Fitting a nanobody to a Nostoc AB hydrolase-1 domain-containing protein

A surface that mixes nonpolar side chains with acidic groups poses a double problem: a partner must cover the first without depriving the second of hydrogen bonds. The target here, an AB hydrolase-1 domain-containing protein from an unclassified Nostoc, presented such a site. All structures and outcomes described were computed predictions about the interface, not measurements.

Target sequence, possibly one domain of the protein: MQRKTFKTSDGAQLSYISAGRGKPIVLLHGWSQSAEQFKYQIPVFAEHYHAIAIDLRGHGESEKVSFGYRISRLSKDIQELIGALQLEKPHLLGHSMGCAIIWSYLDLFGLDEIDRLVLVDHPSGQPENGMQIALIH

Starting nanobody: EVQLVESGGGLVQAGGSLRLFCAASGFTVSNNVMAWLRQAPGKRREWVALILMSGRTFYADSVKDRFTISRDNAKNTVSLQMNSLKPEDTAIYFCARAGSGGEPLWGQGTQVTVSS

Structure prediction before any mutation:
Amino acid sequence: MQRKTFKTSDGAQLSYISAGRGKPIVLLHGWSQSAEQFKYQIPVFAEHYHAIAIDLRGHGESEKVSFGYRISRLSKDIQELIGALQLEKPHLLGHSMGCAIIWSYLDLFGLDEIDRLVLVDHPSGQPENGMQIALIH
Amino acid sequence: EVQLVESGGGLVQAGGSLRLFCAASGFTVSNNVMAWLRQAPGKRREWVALILMSGRTFYADSVKDRFTISRDNAKNTVSLQMNSLKPEDTAIYFCARAGSGGEPLWGQGTQVTVSS
Repeated sequence: MQRKTFKTSDGAQLSYISAGRGKPIVLLHGWSQSAEQFKYQIPVFAEHYHAIAIDLRGHGESEKVSFGYRISRLSKDIQELIGALQLEKPHLLGHSMGCAIIWSYLDLFGLDEIDRLVLVDHPSGQPENGMQIALIH
Repeated sequence: EVQLVESGGGLVQAGGSLRLFCAASGFTVSNNVMAWLRQAPGKRREWVALILMSGRTFYADSVKDRFTISRDNAKNTVSLQMNSLKPEDTAIYFCARAGSGGEPLWGQGTQVTVSS
């Protein structure tokens, strides 16, 4: 499990946790949270996936910039993360606000570079995948 | 109170068409991401169609070019036009509000049966 950074096209330094190998899955935390939200899930995912948990701008270990807090920029940050790490057809997992970022991502960029979406917005956890969208290309 | 009520299901022959309706109350469909899902007997619930707040639509590969999701903002409804129906499309169809910071919601479902 390693913490790394990348720089966005608008100059923000963002932090992420990287663990495991194989099919990439990008984990998007909720409002006022951080990649630490997934600390118990990351080792489990890492057994079969390349798990990447981003700290969104202004959260966790990412730079606390004074700009770019629109959902559309957060979605662009995810696209730039995918590019910077050269991820091939990653899965995206979102919790709460992370789901809103995924919806904005779809609206802006479509689904061609994404494999599956996992939307975690149900408090019960079963079925926490109340809306799992399997997008196969 | 917040709810979704599906209707329009029924029995149809293979190759036929059917239109499902989803009436929403307690919230505005155009302010939400809306979806159709289905569950065939003995199978997991699977995603069918999605309509974003912008109106952009996405479909599962198994229904692409045969099904069309749409919404009527004046009636606060979401529809699913299903053409060229196959026996494999037999399922209970659920309308859903996808979460974007709020809880997901779906209705009781409407049965669609496609006979050969």

Numbering is sequential along each chain and follows no antibody scheme. At the start, the nanobody's CDR1 and CDR2 met the target helix bearing W103, L106 and D107, while CDR3 reached toward target D121. Each candidate was built from, and compared with, the best design so far.

1. The first candidate carried A35M/L52W/F58M/P104L. Binder A35 had made no steady contact, whereas L52 had rested on target L106 and D107, F58 on target L106, G110 and L111, and P104 on target D121. It was a much poorer predicted binder and could not be placed reliably. Tryptophan may have crowded the helix, but no single replacement could be blamed.

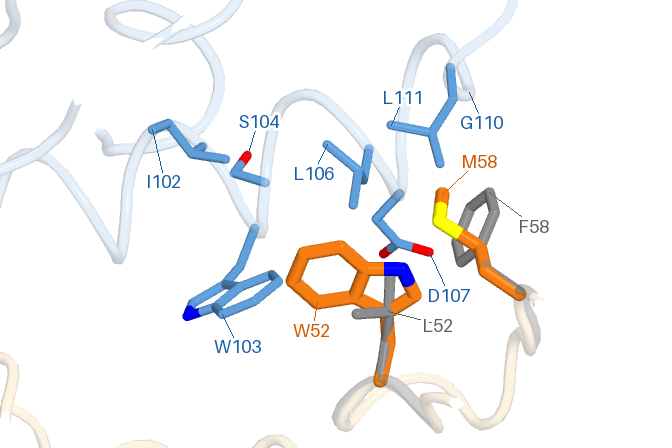
L52W and F58M are overlaid on the earlier pose near target W103, L106, D107 and L111, with old side chains gray, new ones orange and target residues blue. Throughout, dashed lines are the polar contacts of just the one model drawn; the discussion ignores those that don't recur across predictions.

2. R56T/G99Y/G101D/G102K altered a set of polar contacts. Binder R56 had hydrogen-bonded to the backbone of target L106 and D107, the backbones of G99 and G101 had bonded to target W103 and D121 respectively, and G102 had grazed that aspartate. The result was a far poorer predicted binder, with no dependable pose. Replacing the glycines may have strained CDR3, or the new aspartate may have repelled target D121.

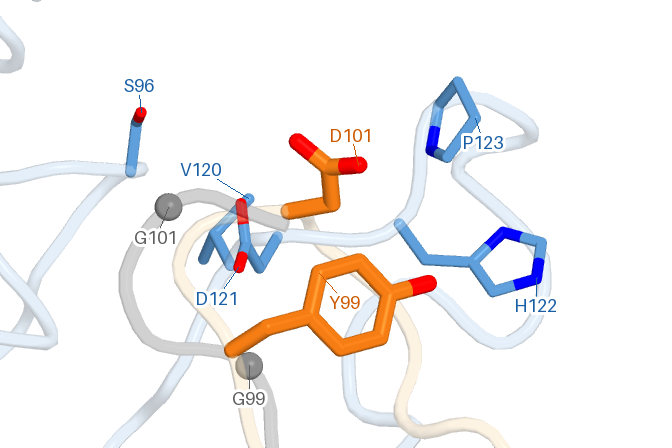
G99Y and G101D are overlaid on the earlier pose beside target S96, D121 and P123.

3. P104M replaced the CDR3 proline that had lain against target D121. This candidate was a much better predicted binder and became the best design so far. The pose shifted, and methionine only brushed the aspartate. Its contacts did not explain the gain; releasing proline's backbone constraint perhaps let the loop settle differently.

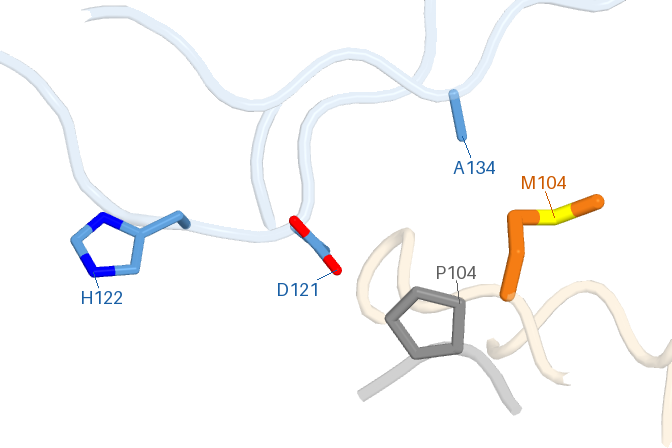
P104M is shown with target D121, H122 and A134.

4. L52N put an amide in place of the CDR2 leucine covering target L106 and D107. A much poorer predicted binder resulted, and its placement was uncertain. Since the side chains are broadly similar in shape, the likely cause was the loss of nonpolar surface against the helix.

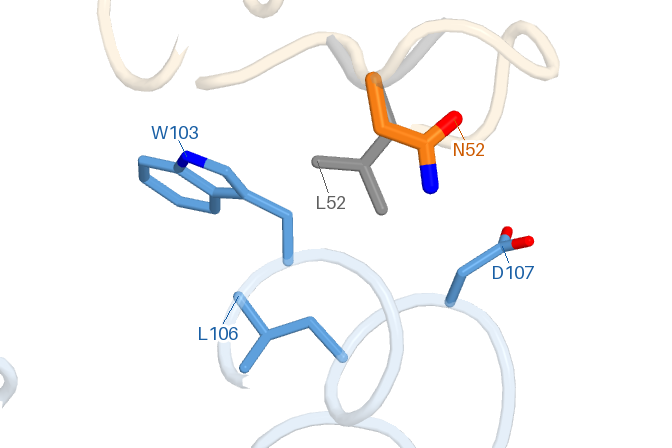
L52N is overlaid on the earlier pose at target W103, L106 and D107.

5. G99P changed a CDR3 glycine that by now only skimmed target W103. It gave a better predicted binder and was carried forward. Proline nestled against target C99, L119 and D121, and its backbone hydrogen-bonded to target W103. Binder M104 also gained a backbone hydrogen bond to target D121. The ring probably supplied packing while steadying the loop.

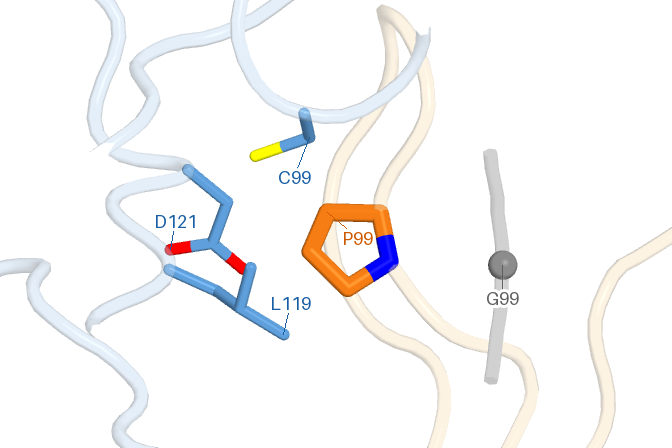
G99P is shown among target C99, L119 and D121.

6. M53V/A98L/G101F/E103P came next. Binder M53 had lacked steady contact, A98 had touched target W103, G101 had grazed target S96 and M97, and E103 had grazed target D121 and P123. The candidate was a better predicted binder, and all its replacements were kept. F101 lay against target M97 and A100, and L98 against target W103, where binder L52 took over from L50. V53 and P103 made little or no contact. Added nonpolar packing plausibly helped, though the credit could not be divided.

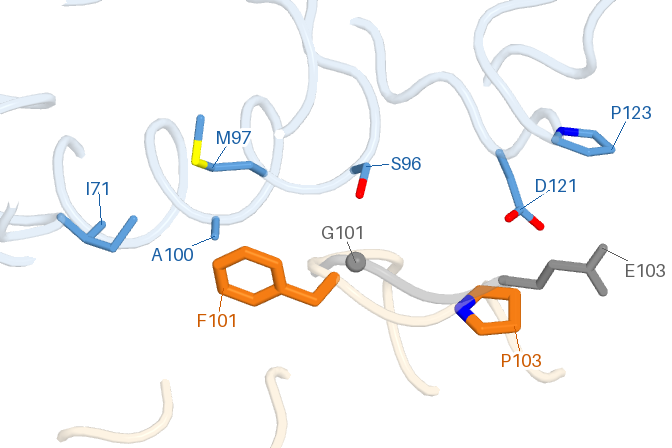
G101F and E103P appear with target S96, M97, A100, D121 and P123.

7. M104Y replaced a methionine that touched target I133 and bonded through its backbone to target D121. Predicted binding was about the same, so methionine stayed. Tyrosine kept the hydrogen bond and leaned on target Q132 instead, suggesting some latitude in where this side chain rested.

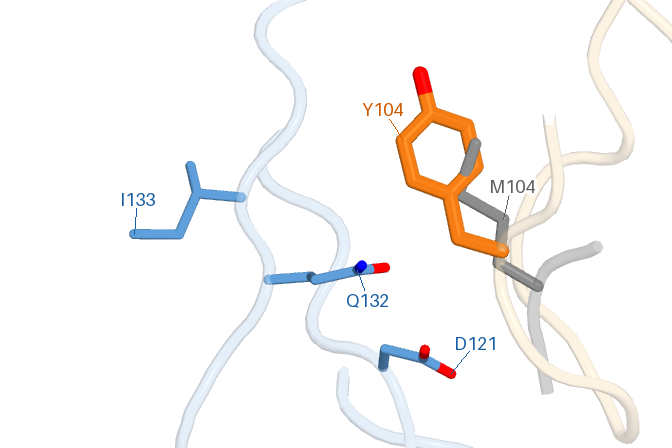
M104Y is shown with target D121, Q132 and I133.

8. M34F/P99G/F101L/M104I changed binder M34, which had no steady contact, along with P99 at target C99, W103 and L119, F101 at target M97 and A100, and M104 at target D121 and I133. This was a poorer predicted binder. G99 lost the hydrogen bond to target W103, and L101 moved to target S96. I104 kept its backbone bond and met target L119, D121 and M131, but neither this nor new packing elsewhere compensated. Given candidate 5, losing proline probably contributed.

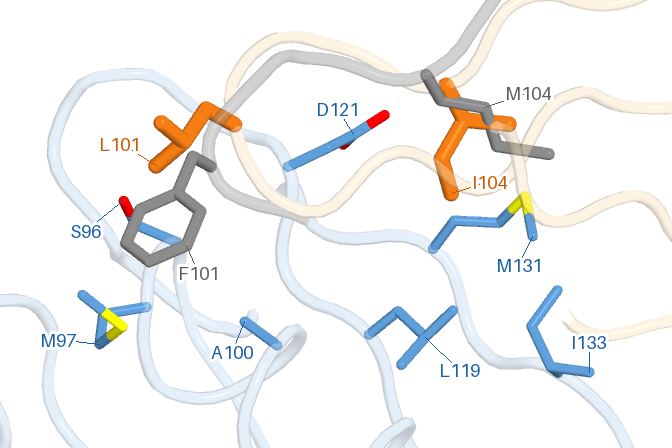
M104I and F101L appear with target S96, M97, L119, D121, M131 and I133.

9. In V33L/F58L/L98Y/F101R, the old V33 and L98 had both touched target W103, F58 had covered target L106, G110 and L111, and F101 had met target M97 and A100. The combination made a far poorer predicted binder that could not be confidently positioned. Crowding at the tryptophan and charge beside a nonpolar patch were both possible causes.

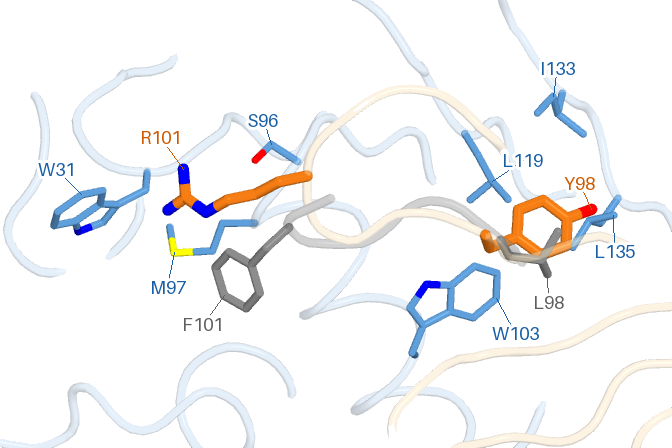
L98Y and F101R are overlaid on the earlier pose near target M97, W103 and L119.

10. N31D/N32Y/M34F/P103G altered CDR1 residues without steady contacts and a CDR3 proline that only brushed target D121. The candidate was neither a better nor a poorer predicted binder and was set aside. The new residues remained peripheral, which probably explained the tolerance. Added packing by binder L50, L98 and S100 brought no evident benefit.

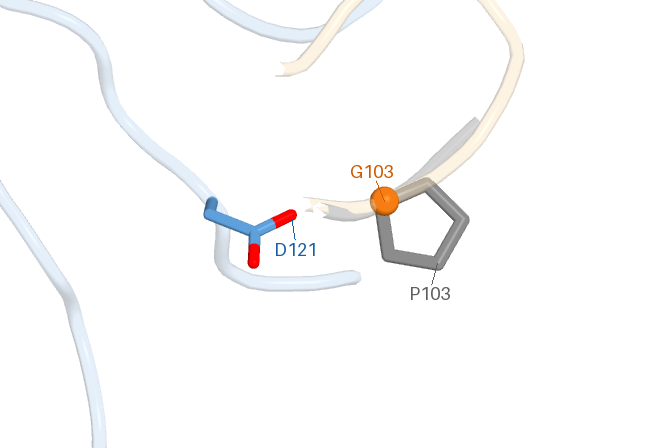
P103G is shown beside target D121.

11. L52N/R56V/S100T/P103L spanned CDR2 and CDR3. Binder L52 had rested on target W103, L106 and D107, and R56 had bonded to that helix's backbone; S100 had skimmed target residues from S96 to W103, and P103 had grazed target D121. It was a much poorer predicted binder, without a trustworthy pose. L52N, already damaging alone, may have been enough.

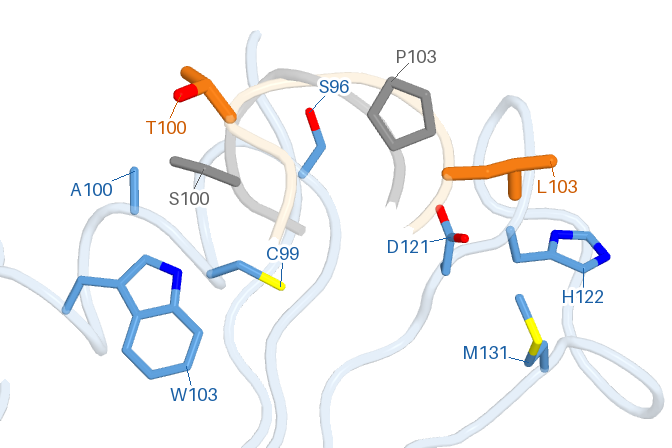
S100T and P103L are overlaid on the earlier pose near target C99, A100, W103 and D121.

12. L52N/F58S/L98F/S100N replaced binder L52 and F58, which shared target L106, together with L98 on target W103 and the lightly engaged S100. Again the candidate was a far poorer predicted binder, and its orientation was unresolved. Polar replacements in CDR2 probably stripped the helix of its nonpolar cover, though the CDR3 changes may have contributed.

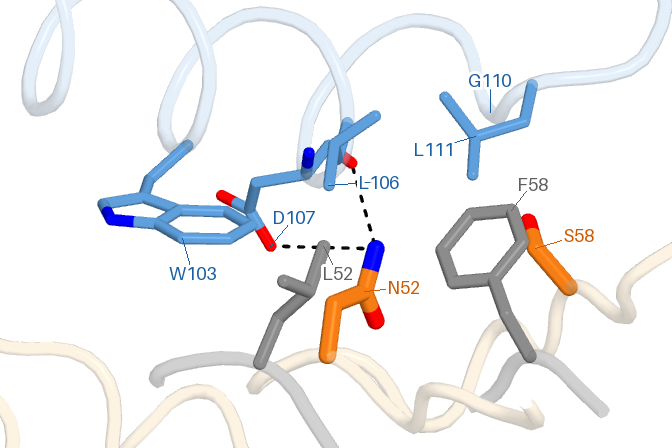
L52N and F58S appear with target W103, L106, D107, G110 and L111.

13. F101I exchanged the ring lying on target M97 and A100 for a branched side chain. It produced a comparable predicted binder, and phenylalanine was retained. Isoleucine merely grazed target S96, while binder P99 gained contact with target D121. The ring's packing thus seemed dispensable, a caution against crediting it for candidate 6.

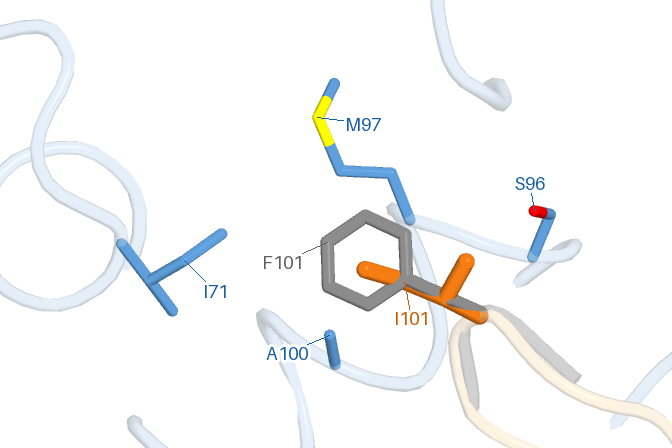
F101I is shown with target I71, S96, M97 and A100.

14. V33M lengthened the CDR1 side chain resting on target W103. The outcome was a poorer predicted binder. Methionine still reached the tryptophan, but binder L52 no longer packed there, so the longer chain may have disturbed its neighbour's fit.

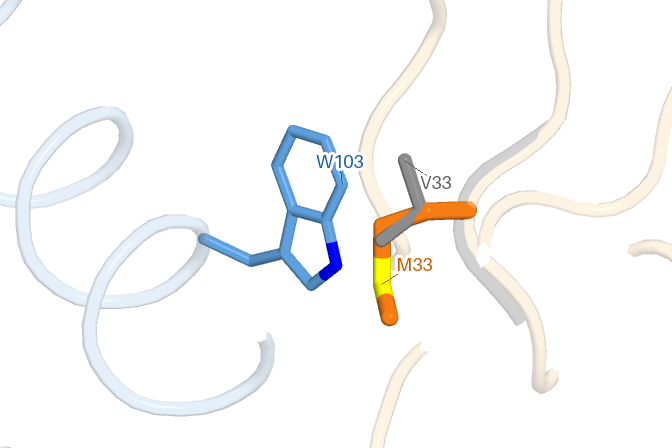
V33M is shown against target W103.

15. F101Y added a hydroxyl to the ring on target M97 and A100. Predicted binding hardly changed, and the replacement was not kept. Tyrosine made the same contacts, its hydroxyl apparently accommodated without benefit.

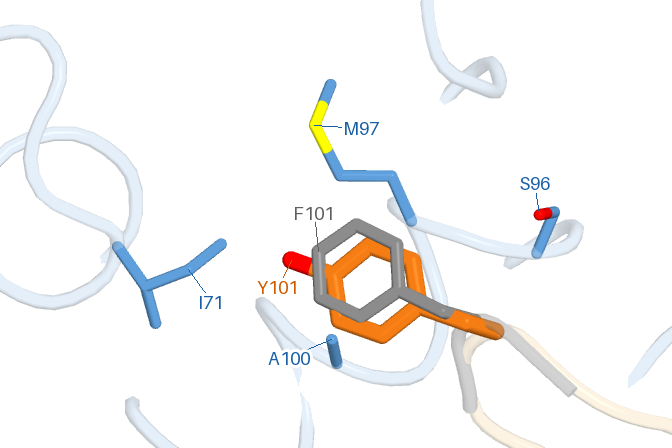
F101Y appears with target I71, S96, M97 and A100.

16. L50S/S54K/F58L/S100A changed binder S54, hydrogen-bonded to target D107, and F58, spread over target L106, G110 and L111; L50 and S100 had made only glancing contacts. A much poorer predicted binder emerged. K54 touched target D107 without a hydrogen bond, binder R56 lost its bond to that residue, and L58 reached only target L111. Binder S50 had no steady contact, and L52 lost its packing on target W103. Although the new alanine met target A100, erosion of the CDR2 contacts probably dominated.

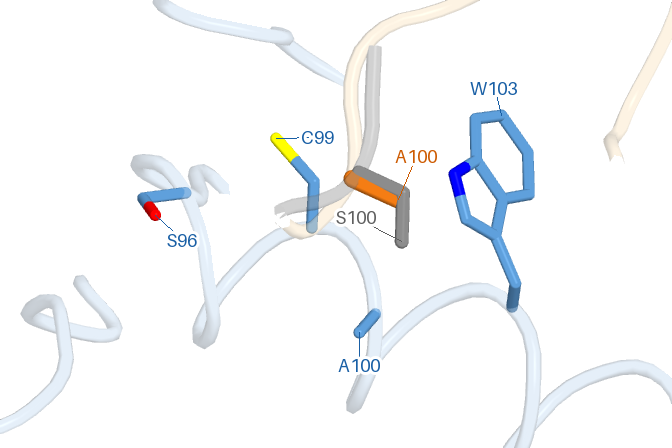
S100A is shown with target S96, C99, A100 and W103.

17. M34F/P99G/F101E/M104P involved the uninvolved binder M34 plus P99, F101 and M104, whose target partners included W103, M97 and D121 respectively. The candidate was a far poorer predicted binder with no reliable placement. Its glycine and proline undid earlier gains, a likely cause, and glutamate may have suited the nonpolar patch badly.

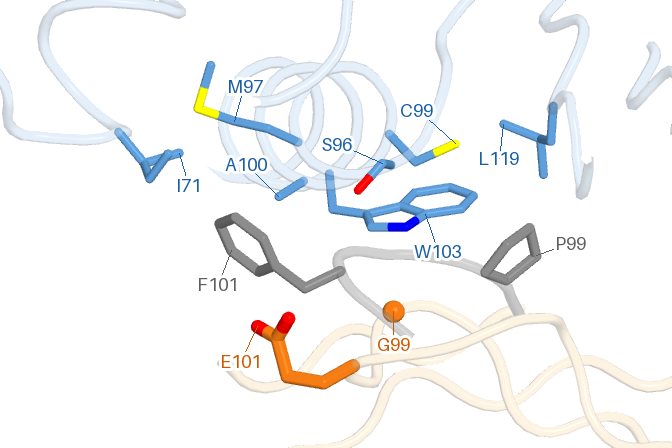
P99G and F101E are overlaid on the earlier pose near target M97, C99, A100, W103 and L119.

18. R56K replaced the arginine bonded to the backbone of target L106 and D107. The two designs were similar predicted binders, and arginine stayed. Lysine kept only the bond to target D107, suggesting that either cationic donor could serve the carbonyls near the helix end.

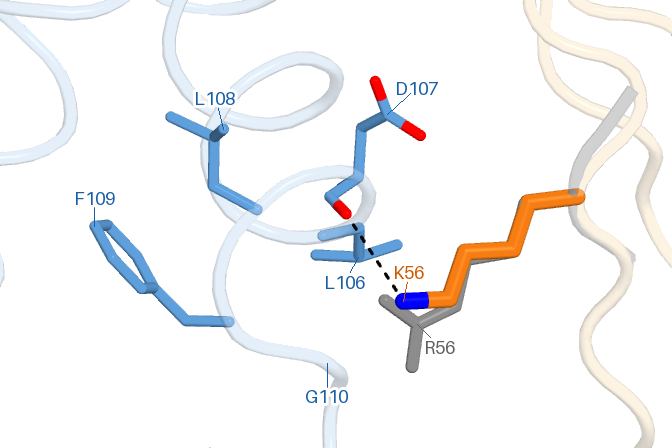
R56K is shown with target L106, D107, L108, F109 and G110.

The best design overall was candidate 6, carrying M53V/A98L/G99P/G101F/E103P/P104M relative to the start. It was a much better predicted binder than the starting nanobody. Its interface was modelled with confidence and included framework W47 against target L135 and I136.

Final sequence: EVQLVESGGGLVQAGGSLRLFCAASGFTVSNNVMAWLRQAPGKRREWVALILVSGRTFYADSVKDRFTISRDNAKNTVSLQMNSLKPEDTAIYFCARLPSFGPMLWGQGTQVTVSS

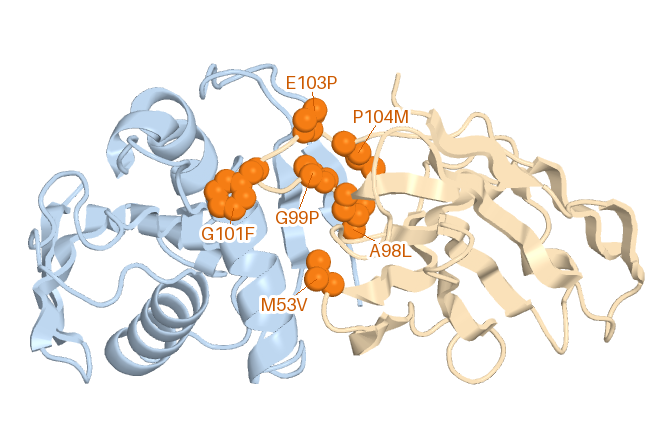
The final complex shows the target in pale blue, the binder in pale orange and side chains that differ from the start as orange spheres.

For this target, the predictions favored a close nonpolar fit around target W103 and L106, supplied by binder V33, L52, F58 and L98. Single replacements argued against methionine at 33 and asparagine at 52, while the case for F58 and L98 rested on contacts and combined changes. Beside this patch, binder S54 hydrogen-bonded to target D107, and either arginine or lysine at 56 engaged the helix backbone.

In CDR3, the predictions favored proline over glycine at 99, facing target C99, W103 and L119. At 104, whose backbone bonded to target D121, they favored methionine over proline, and tyrosine did about as well as methionine. Position 101 accepted phenylalanine, tyrosine or isoleucine. Charge at 101, aromatic rings at 98 and smaller side chains at 58 appeared only in much poorer predicted binders and seemed best avoided, although none was tested alone.